Mutating a nanobody against Drosophila ubiquitin-like protein 5

The starting design was a 120-residue nanobody (VHH) sitting on a mostly loop-built patch of ubiquitin-like protein 5 from Drosophila melanogaster. All structures and effects on binding here are a prediction model's educated guesses, and none was measured.

Target sequence: MIEITCNDRLGKKVRVKCNPDDTIGDLKKLIAAQTGTKHEKIVLKKWYTIFKDPIRLSDYEIHDGMNLELYYQ

Starting nanobody: EVQLLESGGGLVQPGGSLRLSCAASGFTIRNHYMSWVRQAPGKGPEWVSAILRRSGYTDYADSVKGRFTISRDNSKNTLYLQMNSLRAEDTAVYYCAKIDLDSEDPFQYRGQGTLVTVSS

Predicted complex (target, then binder):
């Protein structure tokens, strides 16, 4: 179990507990549940990387306590 | 100690092809998020391509999609970038990097670079 912080453009933080074996798509669904948005509208980024839905968090080396950038489309 | 050595750069005409290599030591490239980054004269670094740890899922910048292919040979601990249909805009120093997304400098583990010049 790890905790990820997703920061939106407005400075709001979404803190999500998840498993490293979860996919980015799984993470977006957790974010959607907490924020009342649709998971299809969510884009997650860090630096140059736009995270792809079918890929596991661990494959991107996403670790406990990391901050991700949250965008809505 | 982490070391990365890029090679294979050179002068090529537009429409030509080059294959870049990156020999890695001090770590196993299959276990890490690896990428190619380029820097044109007078410009900041531009991410080109990446290959994910273990699965080998690949991703590309829009500017190179369909022309460049990232790959690796885990038995040689070597990363490759096949560059086809080269354009003048591809002229840059190309760096191989072990990416650390949680760092203030995600490119801190990179080689010295190899120069690619595309000119008629």
């Amino acid at each position: 179990m790890i905790e990820i912080t997703c920061n939106d453009r407005l400075g709001k933080k979404v803190r999500v507990k998840c498993n490293p074996d979860d996919t980015i798509g799984d993470l977006k669904k957790l974010i959607a549940a907490q924020t009342g948005t649709k998971h299809e509208k969510i884009v997650l980024k860090k630096w140059y990387t736009i995270f792809k839905d079918p890929i596991r968090l661990s494959d991107y080396e996403i670790h406990d306590g990391m901050n991700l950038e949250l965008y809505y489309q | 100690e982490v070391q990365l050595l890029e090679s294979g750069g050179g002068l090529v005409q537009p429409g030509g092809s080059l294959r870049l290599s990156c020999a890695a030591s001090g770590f196993t490239i299959r276990n890490h998020y690896m990428s190619w980054v380029r820097q044109a004269p007078g410009k900041g670094p531009e991410w080109v391509s990446a290959i994910l740890r273990r699965s080998g899922y690949t991703d590309y910048a829009d500017s190179v999609k369909g022309r460049f292919t990232i790959s690796r040979d885990n038995s040689k601990n070597t990363l490759y970038l096949q560059m086809n249909s080269l354009r003048a805009e591809d002229t840059a120093v190309y760096y191989c990097a072990k990416i650390d997304l949680d760092s203030e400098d995600p490119f801190q583990y990179r080689g010295q670079g190899t120069l690619v010049t595309v000119s008629s």

Numbering is sequential along each chain, with no antibody scheme. In CDR3, L101 rested against target K46, F51 and M66, while D102 touched target M66, P106 lay on target W47 and F107 on target Y48. L101 and S103 also made backbone hydrogen bonds to target W47, and the nanobody's own framework W47 met target Y48.

In CDR2, L52 and Y57 together covered target K52, I55 and Y60, R53 reached target S58, D59 and E61, and binder D59 formed a salt bridge with target K52. Y33 in CDR1 spanned target T49 and E61. Every mutation below was in the nanobody, made on the best design so far.

1. Y33F removed the hydroxyl from a tyrosine that hydrogen-bonded to and leaned on target T49, with a backbone hydrogen bond to target E61. The predicted change in binding was essentially none, and the starting design stayed. F33 could not be placed reliably, but the result suggested that the hydroxyl contributed little.

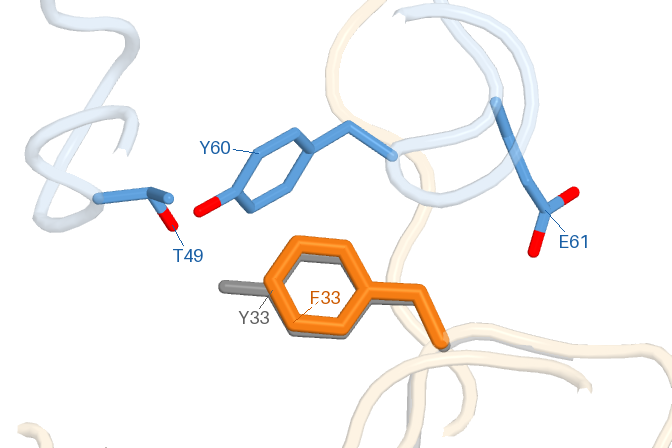
Y33F beside target T49, Y60 and E61, with the old side chain gray, the new one orange and target residues blue. Each close-up shows one of several predicted models, with close polar atoms joined by dashes; only those that persist from model to model count as bonds in the text.

2. P106I replaced the CDR3 proline lying against target W47. The change seemed to hurt predicted binding. The pose was too uncertain to read contacts from. Since isoleucine is also nonpolar, the loss may have involved proline's compact ring or its restraint on the backbone.

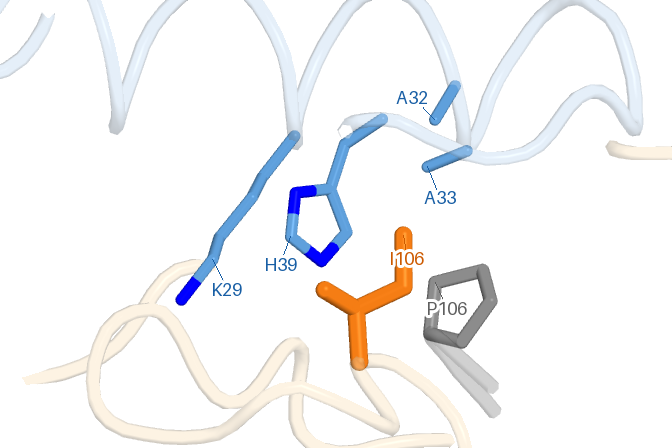
P106I, with the old binder laid onto the new pose and target K29, A32, A33 and H39 drawn.

3. L101F+P106R changed both the leucine against target K46, F51 and M66 and the proline on target W47. This mutant was predicted to leave the nanobody less able to bind. Neither new residue had a dependable position. Two larger side chains may have crowded CDR3, though this pair alone could not assign the blame.

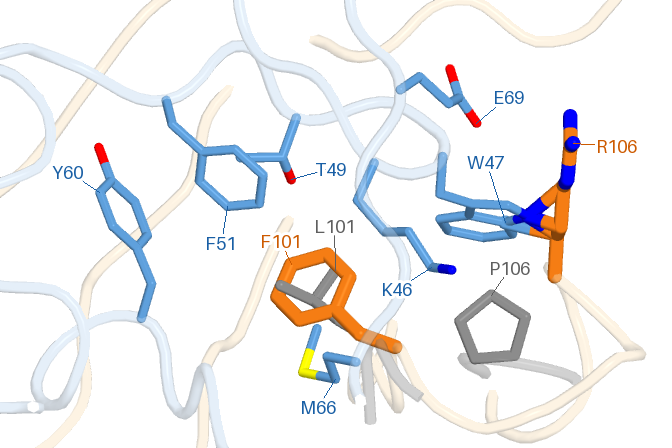
L101F+P106R among target residues including K46, W47, F51 and M66.

4. P106R alone exchanged the proline on target W47 for arginine. The computed effect was a decrease in binding, with no trustworthy pose. Both a nonpolar and a charged replacement had now done worse, pointing to proline's shape or stiffness as the useful property.

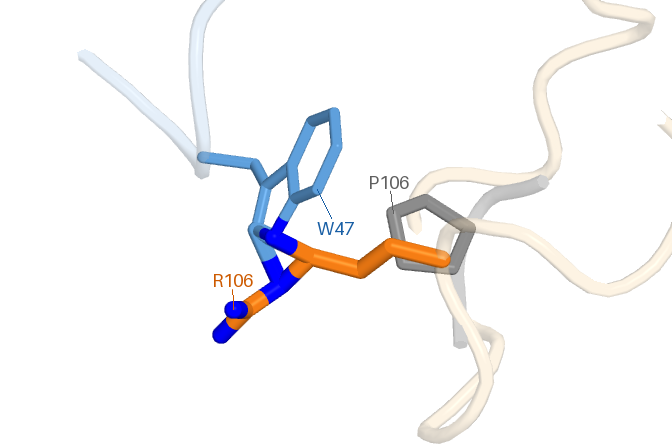
P106R with target W47.

5. Y33E+E104S altered the tyrosine on target T49 and E61, plus a CDR3 glutamate that only grazed target W47. The pair seemed to help predicted binding and became the best design so far. E33 kept the backbone bond to target E61 but gave up T49, S104 remained marginal, and binder H32 gained a hydrogen bond to target E61. That new bond may have helped, but neither mutation could be credited separately.

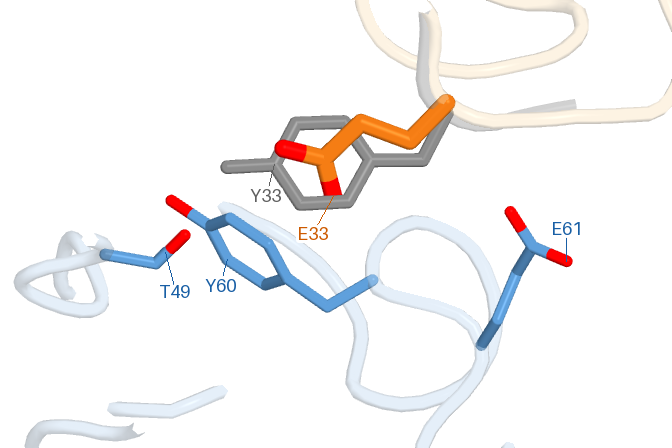
Y33E with target T49, Y60 and E61.

6. L101F enlarged the leucine that now touched target W47, F51 and M66 and made a backbone bond to that W47. The mutant was expected to bind less well and was dropped. F101 met target K46, T49 and M66, but the backbone bonds from binder 101 and S103 to target W47 vanished, as did the D102 contact with target M66. Binder Y57 and F107 picked up target K52 and W47 respectively. The ring probably nudged CDR3 out of its hydrogen-bonding position.

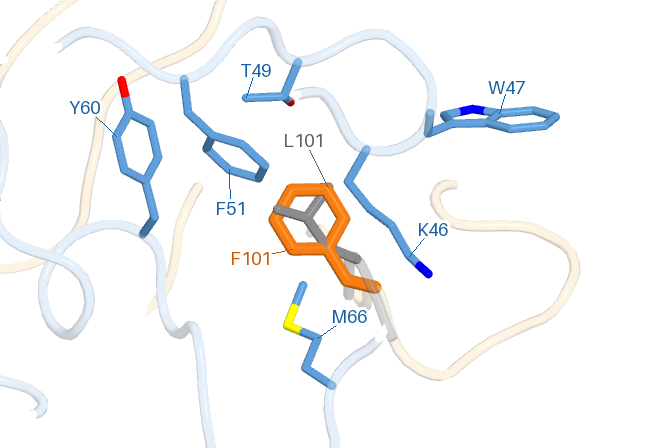
L101F with target K46, W47, T49, F51, Y60 and M66.

7. R30S+E33M+Y57F+I99V involved all three CDRs. R30 had no lasting contact, E33 made the backbone bond to target E61, Y57 lay on target I55, and I99 just brushed target E61. The prediction was an increase in binding, and all four were carried forward. M33 kept the bond, F57 touched target K52 as well as I55, and S30 and V99 stayed peripheral, while binder D59 lost its salt bridge to target K52. Removing a negative charge near target E61 was one plausible benefit, but nothing isolated it.

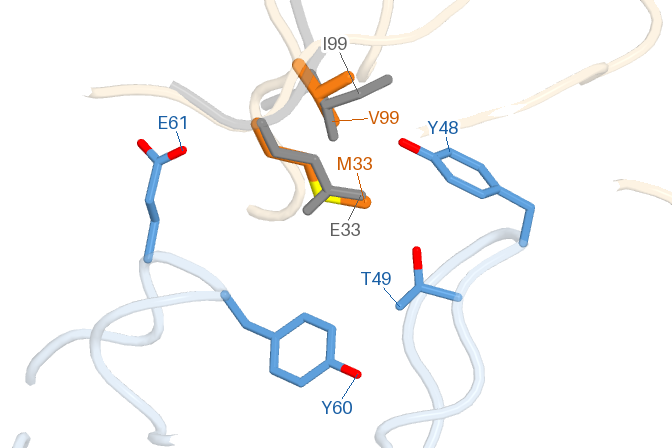
E33M and I99V with target Y48, T49, Y60 and E61.

8. V99R+L101T replaced the valine skimming target E61 and the leucine now seated on target W47, T49 and F51. The change seemed to hurt badly in the model, and neither residue could be placed with confidence. Threonine may have been too short and polar for that largely aromatic patch, or arginine too bulky at 99.

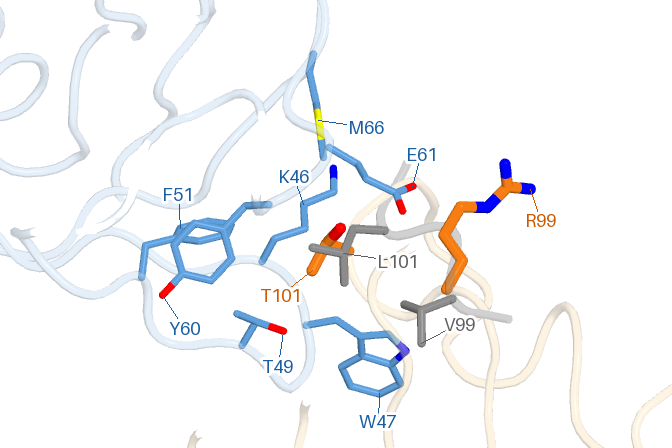
V99R+L101T with target residues including W47, T49, F51 and E61.

9. L52H+F57Q+L101Y+P106V changed four packing residues: L52 on target Y60, F57 on target K52 and I55, L101 on target W47, T49 and F51, and P106 on target W47. The nanobody was predicted to be far less able to bind. No reliable pose emerged. Making CDR2 more polar while reshaping CDR3 probably disturbed too much nonpolar contact at once.

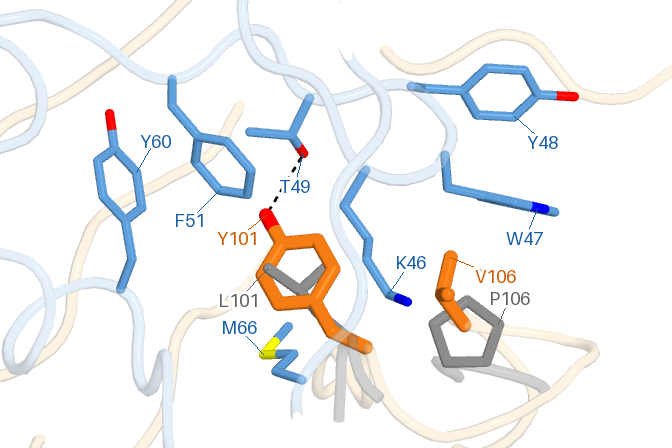
L101Y and P106V with target residues including W47, Y48, T49 and F51.

10. L101Y+F107S swapped the leucine on target W47, T49 and F51 and the phenylalanine on target Y48. Computed binding showed a large decrease, and the new contacts were uncertain. Tyrosine may have shared phenylalanine's poor fit at 101, while serine would offer target Y48 little surface.

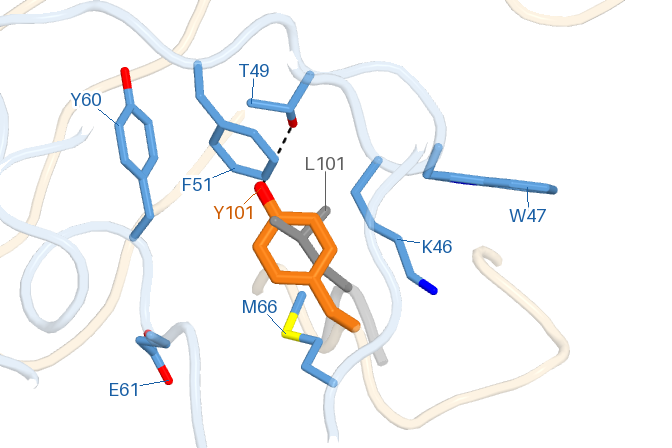
L101Y with target residues including K46, W47, T49 and F51.

11. S55Y+P106R changed a CDR2 serine at the fringe of target D59 and the proline on target W47. The pair seemed to do serious harm to predicted binding. There was no dependable pose to explain it. P106R had already hurt alone, so the role of S55Y remained open.

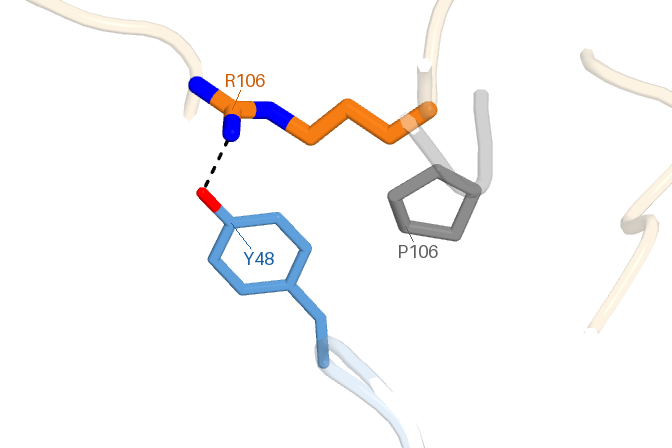
P106R, with the old binder laid onto the new pose and target Y48 drawn.

12. L52K+S104L replaced the leucine against target Y60 and the serine that hardly reached target W47. This mutant was expected to leave the nanobody much less able to bind. Its geometry was unresolved. A charge at a nonpolar contact was the likelier culprit, although S104L could also have upset CDR3.

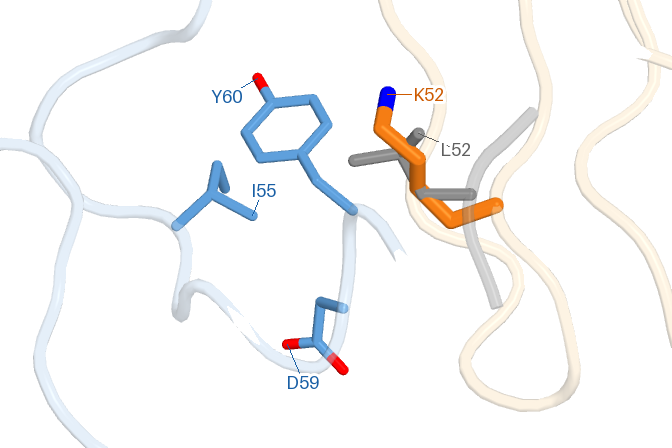
L52K with target I55, D59 and Y60.

13. L101F+P106R was made again on the newer background, where L101 touched target W47, T49 and F51, and P106 touched target W47. The modelled result was a steep drop in binding. F101 spread over target K46, W47, T49, F51 and M66 but lacked leucine's backbone bond, and R106 lay along target W47 and Y48. Binder V37 reached target Y48 and binder D59 regained its salt bridge, while F57 lost target K52 and D102 lost target M66. Touching more residues apparently did not make up for a poorer CDR3 fit.

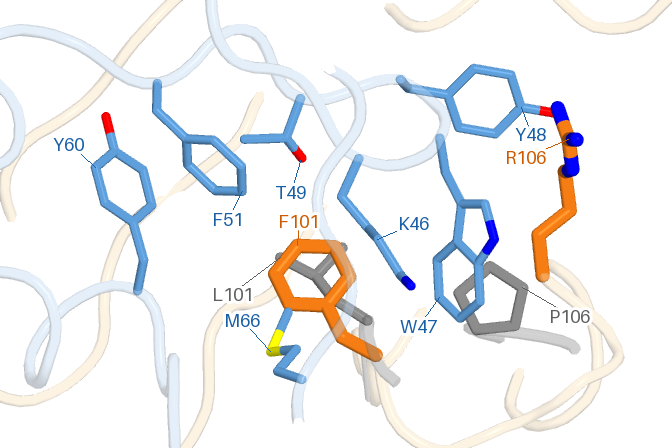
L101F+P106R with target residues including K46, W47, Y48, F51 and M66.

14. M33N+R54N changed the methionine with the backbone bond to target E61, and a CDR2 arginine that hydrogen-bonded to target S58, paired with target D59 and sat near the positive target R56. The change seemed to hurt predicted binding greatly. N33 bonded to the backbone of target D59 and touched E61 without the old bond, while N54 scarcely reached target D59. Binder R53 and D59 gained salt bridges to target E61 and K52, but binder K65 approached that same lysine, and R53, F57 and L101 each lost a packing contact. The interface probably shifted unfavorably, through either mutation or both.

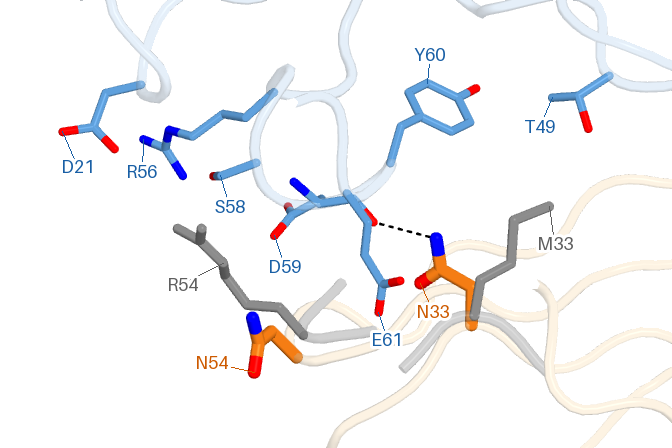
M33N+R54N with target residues including R56, S58, D59 and E61.

15. R54G removed that arginine's side chain, with its links to target S58 and D59 and its closeness to target R56. The mutant was predicted to be better able to bind and was kept. G54 made no consistent contact. Relief of charge repulsion may have outweighed the lost bonds. R54N had removed the charge too, so either M33N masked the benefit there or glycine's backbone freedom mattered here.

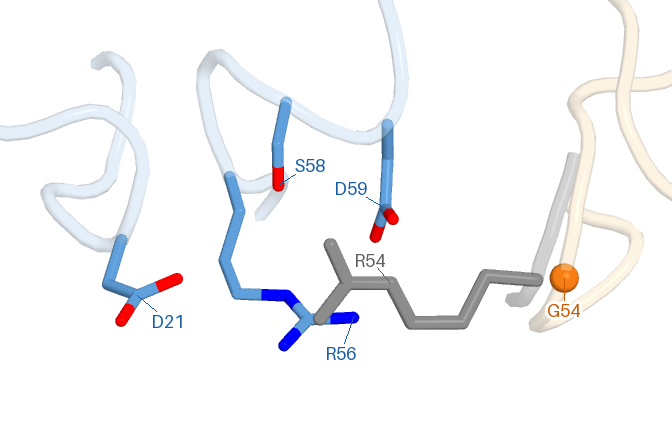
R54G with target D21, R56, S58 and D59.

The best design overall was mutant 15, carrying R30S+Y33M+R54G+Y57F+I99V+E104S relative to the start. It was predicted to bind far better than the starting design, with moderate confidence in the modelled interface.

Final nanobody: EVQLLESGGGLVQPGGSLRLSCAASGFTISNHMMSWVRQAPGKGPEWVSAILRGSGFTDYADSVKGRFTISRDNSKNTLYLQMNSLRAEDTAVYYCAKVDLDSSDPFQYRGQGTLVTVSS

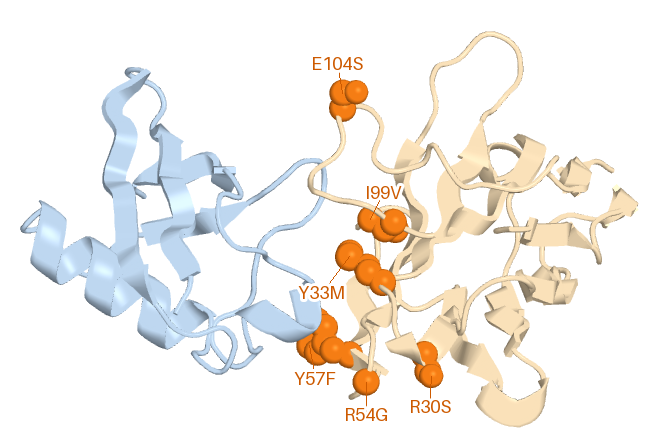
The final complex, with the target pale blue, the binder pale orange and side chains that differ from the start as orange spheres.

For this target, the predictions favored a CDR3 fitted closely to target W47, Y48, T49 and F51. That meant leucine at binder 101, proline at 106, and backbone hydrogen bonds from 101 and 103 to target W47. The best design also kept the aromatic binder F107 and W47 on target Y48, nonpolar L52 on target Y60, an aromatic 57 on target K52 and I55, and R53 along target S58, D59 and E61, though none of these was tested alone. Binder 33 accepted several side chains, with its backbone bond to target E61 present in every improvement, and glycine beat arginine at 54, near target R56.

The clearest things to avoid were phenylalanine at binder 101 and isoleucine or arginine at 106. Combined mutations also cast doubt on tyrosine or threonine at 101, polar or charged residues at 52, and a small residue at 107. Overall, the predictions favored preserving nonpolar fit and backbone hydrogen bonds over adding bulk or salt bridges.